# Design review: a nanobody against a DUF1844 protein

The target was a DUF1844 domain-containing protein from the PVC group.

Target sequence: MDGEGKLKQSGSDLDKEHNGTDKFTQKKISKIPEASFSLFASSLVTQALISLGEVENPFLKTKEQNLDQAKFMIDTLQIIKDKTSGNLTDDETKLLETALYDLRMGYVEKTK

Starting nanobody, numbered sequentially: EVQLVESGGGVVQPGGSLRLSCAASGFLFRVQIMYWYRQAAGIERELIASIFDPSDTDYVKSVKGRFTISRDNSENTMYLQMNSLRAEDTGLYYCATAFPTLFVPVEIDHWGQGTLVTVSS

Predicted structure:
């Protein structure tokens, strides 16, 4: 029972963090990037792409289309852009502008 | 279809340089987190560098200062400039992508086929 078997890890994952080892540090950093507005916005864009059927749904592992949800996500991104006006870097603004343009073009194409 | 195509690999002598490219298609490139991995014979693929935007890059210690990752969102292309190459840098180099999501851990979504880099004396 003890064996919760906890463990067996193969050498790289169990531990609690060999802060000094390159491999361990690499894994942690590469899998979960630091929080940022750009990452947050990109996550919402991803959800819009999933709703448009452009990106596979990560739970179903299939591409599905839900245009009402796509519109909801696009409208949500616009609200965020409006609410953050004046507070974004140029790169963050360009991310939102480019993404909204592309998402809207995709939405219109899917609704014809 | 999401596609990733690496290029630029080859044979170089120790101390030499190579520039790898990863051409991406089939998704909105700008929102992806992009990665370079490498795989030496008999070893698991290891992450060597990542980039989300120009100010959000990361490297493993063994390549930091020698390799530079960059991306050109207008060309849907990611690059890896490799300088001061060493024998231990030999391996297959893969580009990889992840779509960030709000509710599930970020996981590698797609892999390229790999481009071979050989550093030999």
């Amino acid at each position: 029972m003890d064996g919760e078997g906890k463990l067996k890890q193969s050498g790289s994952d169990l531990d609690k963090e060999h802060n000094g080892t390159d491999k361990f540090t690499q894994k942690k950093i590469s899998k979960i990037p630091e929080a940022s507005f750009s990452l947050f916005a990109s996550s919402l864009v991803t959800q819009a792409l999933i709703s448009l059927g452009e990106v596979e749904n990560p739970f179903l592992k299939t591409k599905e289309q839900n245009l009402d949800q796509a519109k909801f996500m696009i409208d949500t991104l616009q609200i965020i852009k409006d609410k953050t006006s004046g507070n974004l870097t140029d790169d963050e603004t360009k991310l939102l502008e480019t993404a909204l343009y592309d998402l809207r073009m995709g939405y219109v194409e899917k609704t014809k | 279809e999401v596609q990733l195509v690496e290029s630029g690999g080859g044979v170089v002598q120790p101390g030499g340089s190579l520039r790898l490219s990863c051409a991406a298609s089939g998704f909105l490139f700008r929102v992806q987190i992009m990665y370079w991995y490498r795989q030496a014979a008999g070893i698991e693929r290891e992450l060597i560098a990542s980039i989300f935007d120009p100010s959000d890059t990361d490297y493993v210690k063994s390549v930091k200062g020698r390799f530079t990752i960059s991306r050109d969102n207008s060309e849907n292309t990611m690059y890896l400039q490799m300088n001061s190459l060493r024998a231990e840098d030999t391996g297959l180099y893969y580009c990889a992508t992840a779509f960030p999501t709000l509710f599930v851990p970020v996981e590698i979504d797609h892999w390229g086929q790999g481009t071979l880099v050989t550093v030999s004396s």

All structures were computed, so every binding effect is a prediction rather than a measurement.

## 1. D58E/F99M

Binder Asp58 had no steady contact, while Phe99 in CDR3 rested against target Thr46 and Val55. The pair was predicted to be affinity-reducing, and the starting design remained the parent sequence. The variant could not be placed reliably on the target, so no contacts explained the loss.

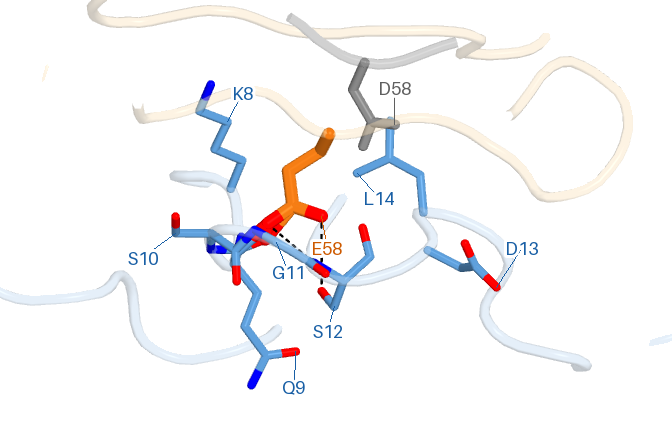
D58E near target Lys8 through Leu14, with the old side chain gray, the new one orange and target residues blue. Throughout, dashed lines are the polar contacts of just the one model drawn; some don't hold up in repeat predictions, and the text doesn't count them.

## 2. I33F/V106P

Binder Ile33 in CDR1 touched target Pro33, and Val106 in CDR3 had no steady partner. The variant's predicted affinity rose above that of the parent sequence, and both changes were kept.

In a shifted pose, Phe33 reached target Leu39 as well as Pro33, while Pro106 met target Ile29 through packing and a backbone-to-backbone hydrogen bond. Either the larger hydrophobic ring or the better-anchored loop could have helped.

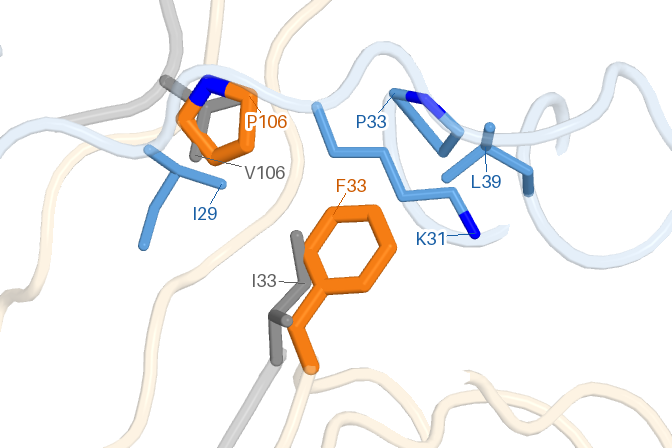
I33F/V106P with target Ile29, Lys31, Pro33 and Leu39.

## 3. R30Y/V31M/F99I

Binder Arg30 lay against target Lys94 and Leu95, Val31 against Ser42 and Val45, and Phe99 against Thr46, Leu49 and Val55. Versus the parent sequence, the variant was predicted to be the weaker binder and was dropped.

Tyr30 hydrogen-bonded to target Ala99 and Asp102, and Met31 reached farther, but Ile99 retained only target Thr46. Lost hydrophobic coverage may have outweighed the gains, although no change was isolated.

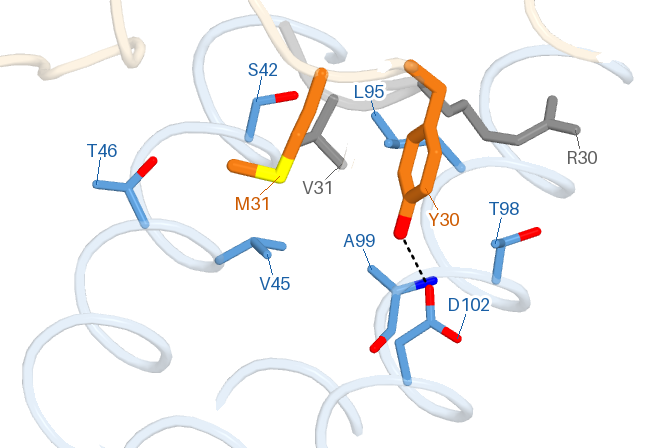
R30Y/V31M with target Ser42, Val45, Leu95, Ala99 and Asp102.

## 4. F27W

Binder Phe27 in CDR1 contacted target Leu49 and Asp102. The prediction for F27W was affinity-enhancing, and it was carried forward.

The pose moved, with Trp27 keeping both contacts and hydrogen-bonding to target Glu54. The indole probably suited this mixed surface by combining a broader hydrophobic face with a donor that phenylalanine lacks.

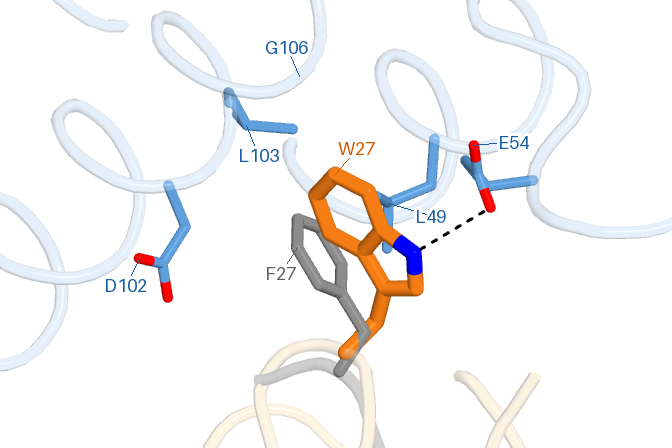
F27W with target Leu49, Glu54, Asp102 and Leu103.

## 5. D56N

Binder Asp56 in CDR2 formed a salt bridge with target Lys31. Modeled affinity climbed above that of the parent sequence, so D56N was retained.

Asn56 settled against target Pro33 and Glu34, hydrogen-bonding to the latter's backbone, and binder Asp53 gained a hydrogen bond to target Ser36. A neutral amide was plausibly easier to accommodate beside acidic Glu34.

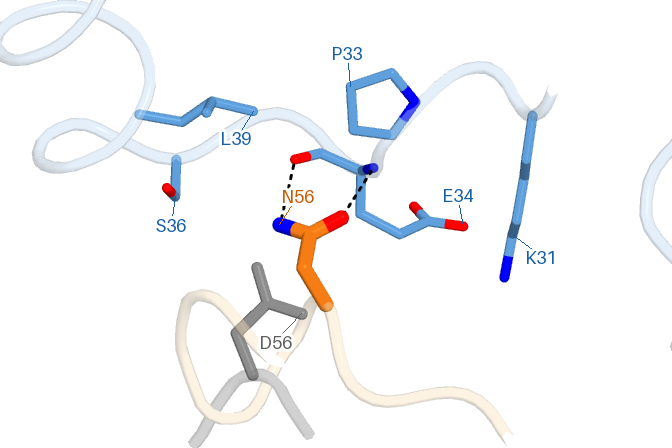
D56N with target Lys31, Pro33, Glu34 and Ser36.

## 6. D58M/P105L

Binder Asp58 in CDR2 now held a salt bridge to target Lys31, while Pro105 in CDR3 grazed target Ile29. Against the parent sequence, this variant was the weaker binder in prediction and was discarded.

Leu105 reached target Ser30 and Ile32, but Met58 found no steady partner and binder Pro106 lost its packing against target Ile29. Removing the charge pair or disturbing the loop could each explain the decline.

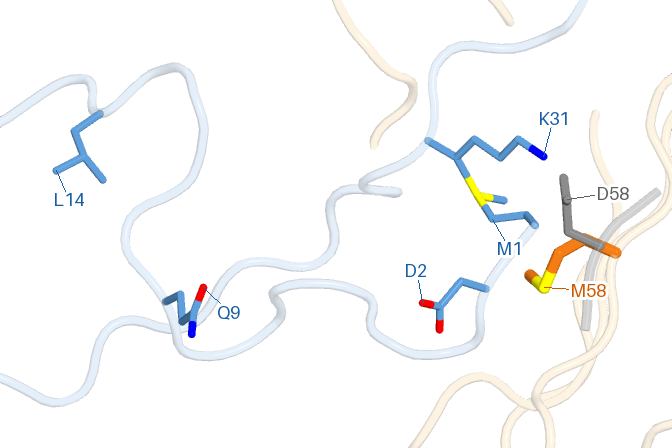
D58M with target Met1, Asp2, Gln9, Leu14 and Lys31.

## 7. L28I

Binder Leu28 in CDR1 sat against target Val45 and Leu49. The change was computed to be roughly affinity-neutral, and leucine stayed.

Ile28 only brushed target Leu49, while binder Trp27 picked up target Val45, Ala99 and Leu103. The neighboring ring may have made up the difference.

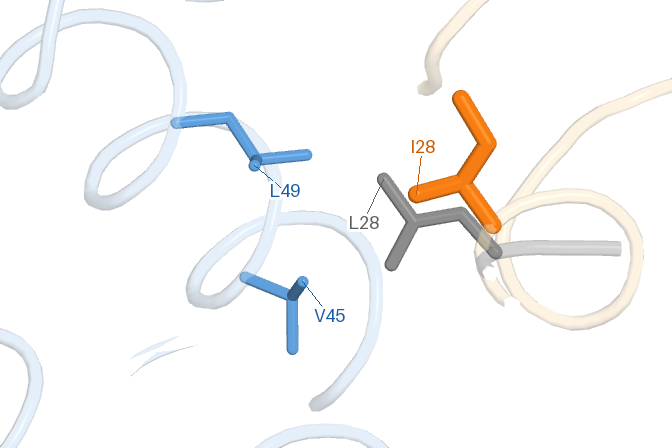
L28I with target Val45 and Leu49.

## 8. P100T

Binder Pro100 in CDR3 touched target Leu39 and Ser42, and its backbone hydrogen-bonded to Thr46. Predicted affinity sank below that of the parent sequence, which was kept.

Thr100 preserved those contacts and added hydrogen bonds to target Ser42, Ser43 and Thr46, so contacts did not explain the loss. Proline's rigid backbone may have mattered more than extra bonds.

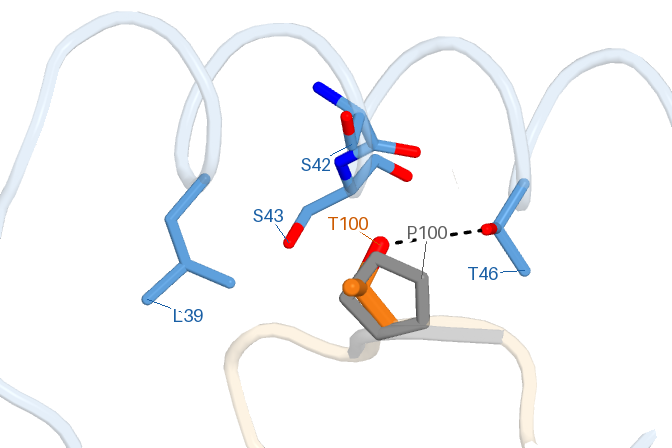
P100T with target Leu39, Ser42, Ser43 and Thr46.

## 9. D53N

Binder Asp53 in CDR2 hydrogen-bonded to target Ser36. Versus the parent sequence, D53N was expected to bind more weakly and was set aside.

Asn53 lost the bond and merely skimmed that serine. A charged carboxylate was probably the better acceptor here, despite the amide's similar shape.

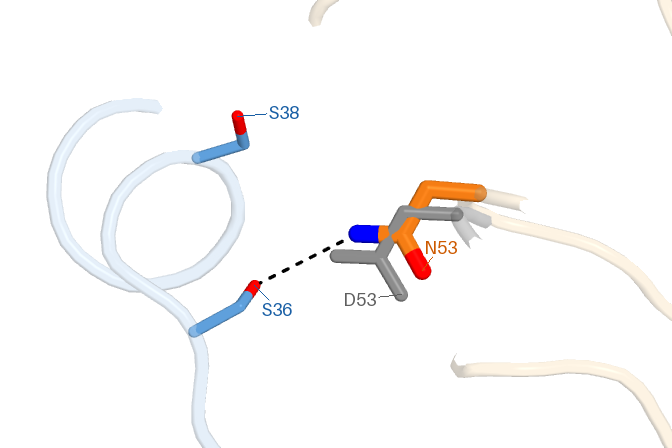
D53N with target Ser36 and Ser38.

## 10. T57I/T101I/E107T

Binder Thr57 in CDR2 had no steady contact. In CDR3, Thr101 grazed target Ser43 and Thr46, and Glu107 formed salt bridges with target Lys28 and Lys61. The combination was predicted to be affinity-enhancing, and all three changes entered the parent sequence.

Ile101 lay against target Thr46 and Pro58, Thr107 traded the salt bridges for a hydrogen bond to target Gln26, and Ile57 remained unengaged. Added nonpolar packing may have helped, but the contributions could not be separated.

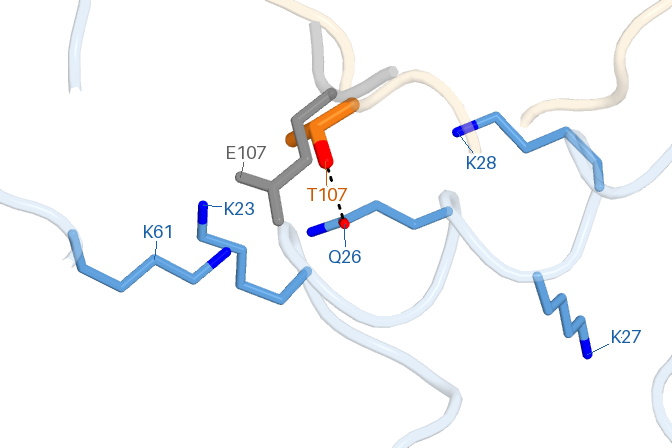
E107T with target Gln26, Lys28 and Lys61.

## 11. F99L

Binder Phe99 covered target Thr46, Leu49 and Val55. The variant's computed affinity stayed about level with that of the parent sequence, and phenylalanine remained.

Leu99 reached the same three residues despite a shift in pose, suggesting that hydrophobic reach mattered more than aromaticity.

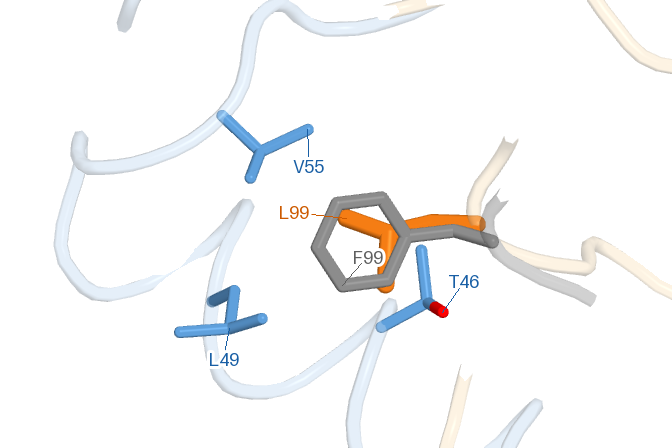
F99L with target Thr46, Leu49 and Val55.

## 12. V31Y/D58S/P105T

Binder Val31 contacted target Ser42 and Val45, Asp58 paired with target Lys31, and Pro105 brushed target Ile29. Relative to the parent sequence, the variant was modeled as the weaker binder and was not kept.

Tyr31 hydrogen-bonded to target Ala99 and Asp102, while Ser58 and Thr105 had no steady contacts. Binder Arg30 left target Lys94 and Leu95, and Phe99 left target Leu49. Both this rearrangement and the missing salt bridge were plausible costs.

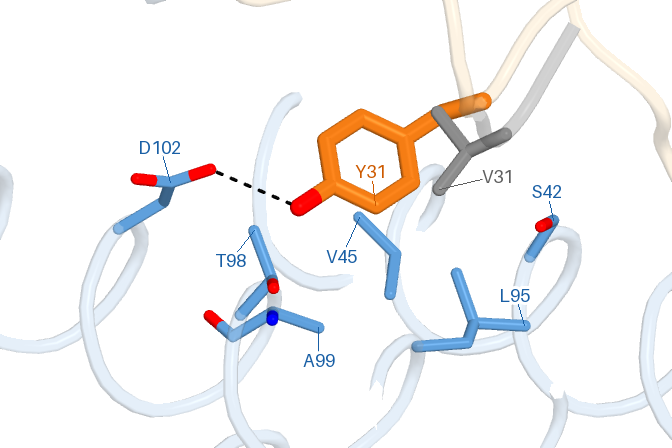
V31Y with target Ser42, Val45, Leu95, Ala99 and Asp102.

## 13. P100E

Binder Pro100 still met target Leu39, Ser42 and Thr46. The prediction for P100E was affinity-reducing, so proline stayed.

Glu100 kept the backbone bond to target Thr46 and the Leu39 contact but moved from Ser42 to Ser43. As with threonine, the loop may have loosened, here with the added burden of a charge beside a leucine.

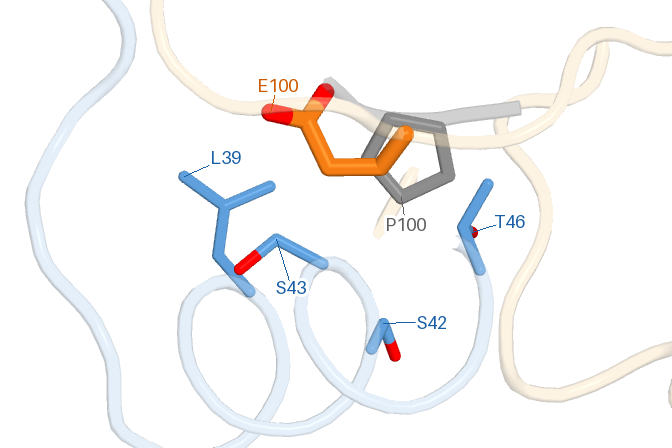
P100E with target Leu39, Ser42, Ser43 and Thr46.

## 14. P100T

This change recurred in the updated parent sequence, where binder Pro100 had the same three target partners. Predicted affinity again fell, and the variant was dropped.

Thr100 lost target Ser42 this time, although binder Leu102 gained a backbone hydrogen bond to target Ser43. A loss with two different contact patterns supported a conformational role for proline.

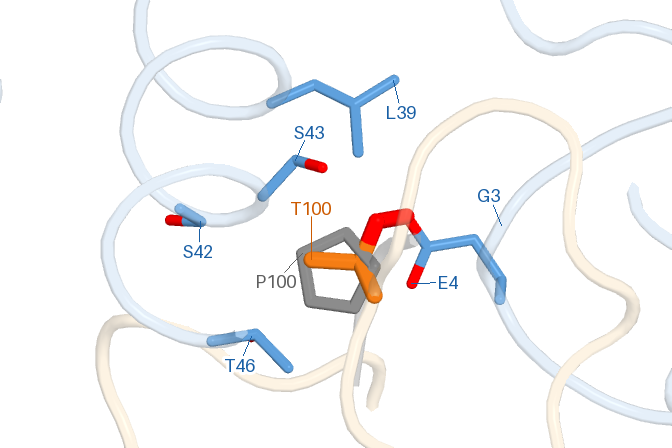
P100T with target Gly3, Glu4, Leu39, Ser42, Ser43 and Thr46.

## 15. W27N/R30Y/F33I

Binder Trp27 spanned target Val45, Leu49, Ala99, Asp102 and Leu103. Arg30 touched target Lys94 and Leu95, and Phe33 touched target Leu39. Versus the parent sequence, the variant was predicted to be a far weaker binder and was rejected.

Asn27 only grazed target Asp102 and Ile33 had no steady contact, while Tyr30 again bonded to target Ala99 and Asp102. Stripping two rings from hydrophobic surfaces probably cost much more than those bonds returned, though each change's share was unknown.

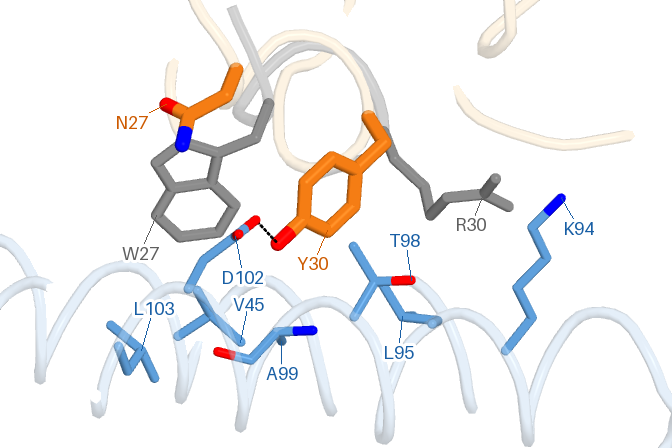
W27N/R30Y with target Val45, Leu95, Ala99, Asp102 and Leu103.

## 16. D53T

Binder Asp53 still hydrogen-bonded to target Ser36. D53T was computed to be strongly affinity-reducing, and aspartate stayed.

Thr53 made only glancing contact with target Ser38. As the pose shifted, binder Phe52 lost target Ser42 and Asn56 lost target Glu34. This wider disruption of CDR2 may explain why branched threonine fared worse than asparagine had.

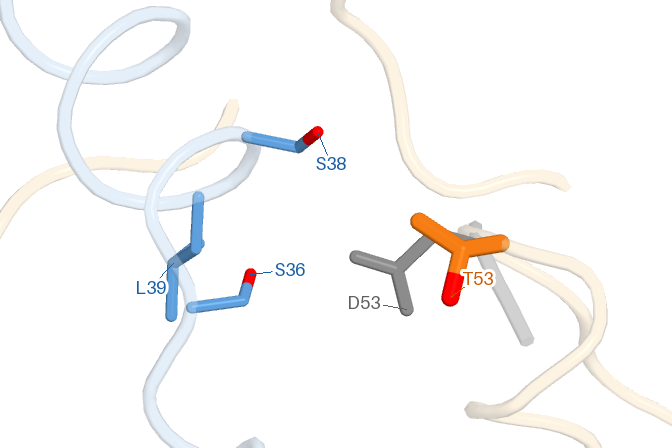
D53T with target Ser36, Ser38 and Leu39.

## 17. F99P

Binder Phe99 rested on target Thr46, Leu49 and Val55. The variant's expected affinity dropped below that of the parent sequence, which stood.

Pro99 scarcely reached target Thr46 and Val55, and binder Ile101 lost target Thr46. Proline probably lacked the reach of phenylalanine or leucine and may have bent the loop.

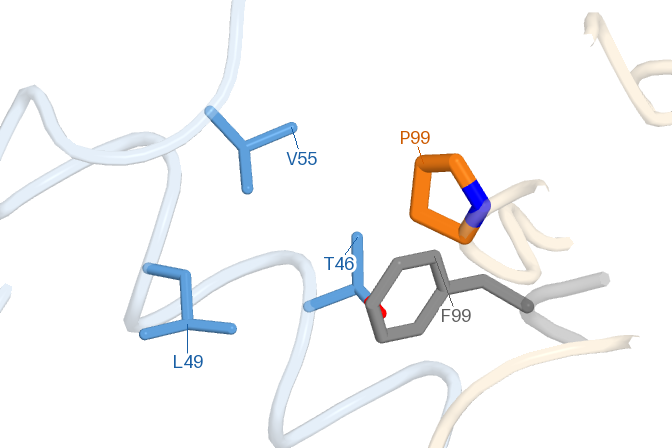
F99P with target Thr46, Leu49 and Val55.

## 18. F33I/F52Y

Binder Phe33 touched target Leu39, and Phe52 in CDR2 lay across target Ser38, Leu39 and Ser42. Compared with the parent sequence, the variant was the weaker predicted binder and was not adopted.

Tyr52 added hydrogen bonds to both target serines, but Ile33 had no steady contact. Losing the ring against target Leu39 was a plausible cause, although a cost from the new hydroxyl could not be excluded.

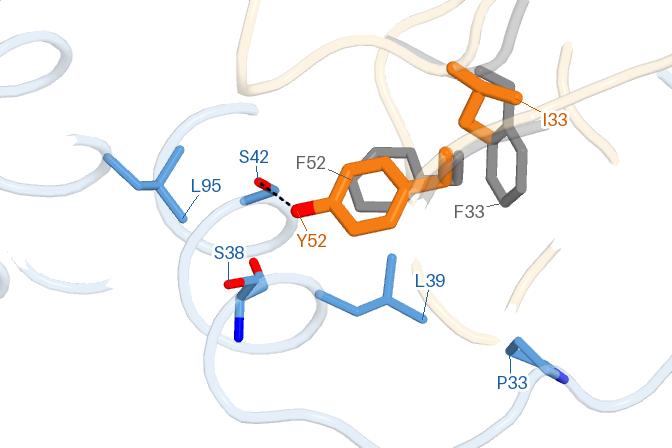
F33I/F52Y with target Pro33, Ser38, Leu39 and Ser42.

## The resulting design and what the target favors

The best design was variant 10, carrying F27W/I33F/D56N/T57I/T101I/V106P/E107T. It was predicted to bind far better than the starting nanobody, with a confidently modeled interface.

Final sequence: EVQLVESGGGVVQPGGSLRLSCAASGWLFRVQFMYWYRQAAGIERELIASIFDPSNIDYVKSVKGRFTISRDNSENTMYLQMNSLRAEDTGLYYCATAFPILFVPPTIDHWGQGTLVTVSS

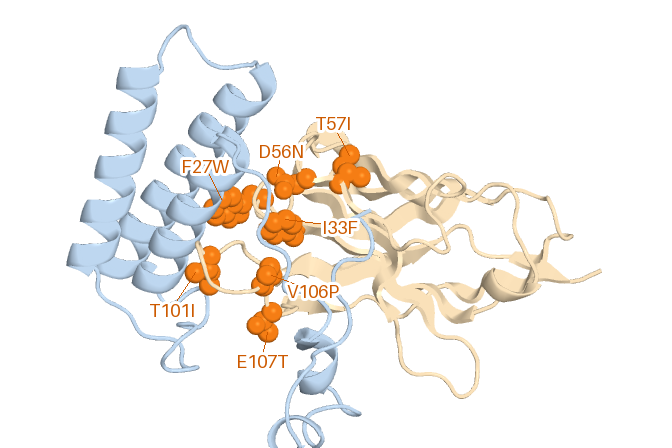
The whole final complex, with the target pale blue, the binder pale orange and side chains that differ from the start as orange spheres.

The predictions favored hydrophobic coverage of the target's helices. Binder position 27 suited a large aromatic, with tryptophan spanning target Val45, Leu49, Ala99 and Leu103. Position 99 needed the reach of phenylalanine or leucine across target Thr46, Leu49 and Val55, followed by proline at 100. Binder Phe33 and Phe52 covered target Leu39, while Ile101, Pro106 and Thr107 extended the CDR3 contacts, though these positions were changed only in combinations.

Along the target loop from Lys31 to Ser36, the models preferred specific polar partners from the binder: aspartate at 53, neutral asparagine at 56 and, less certainly, aspartate at 58.

The predictions argued against replacing binder Pro100 or Asp53, putting proline at 99, or making combinations that removed the rings at 27 or 33. Extra hydrogen bonds were a poor guide, since every variant that gained them through tyrosine at 30, 31 or 52, or threonine at 100, was predicted to bind more weakly.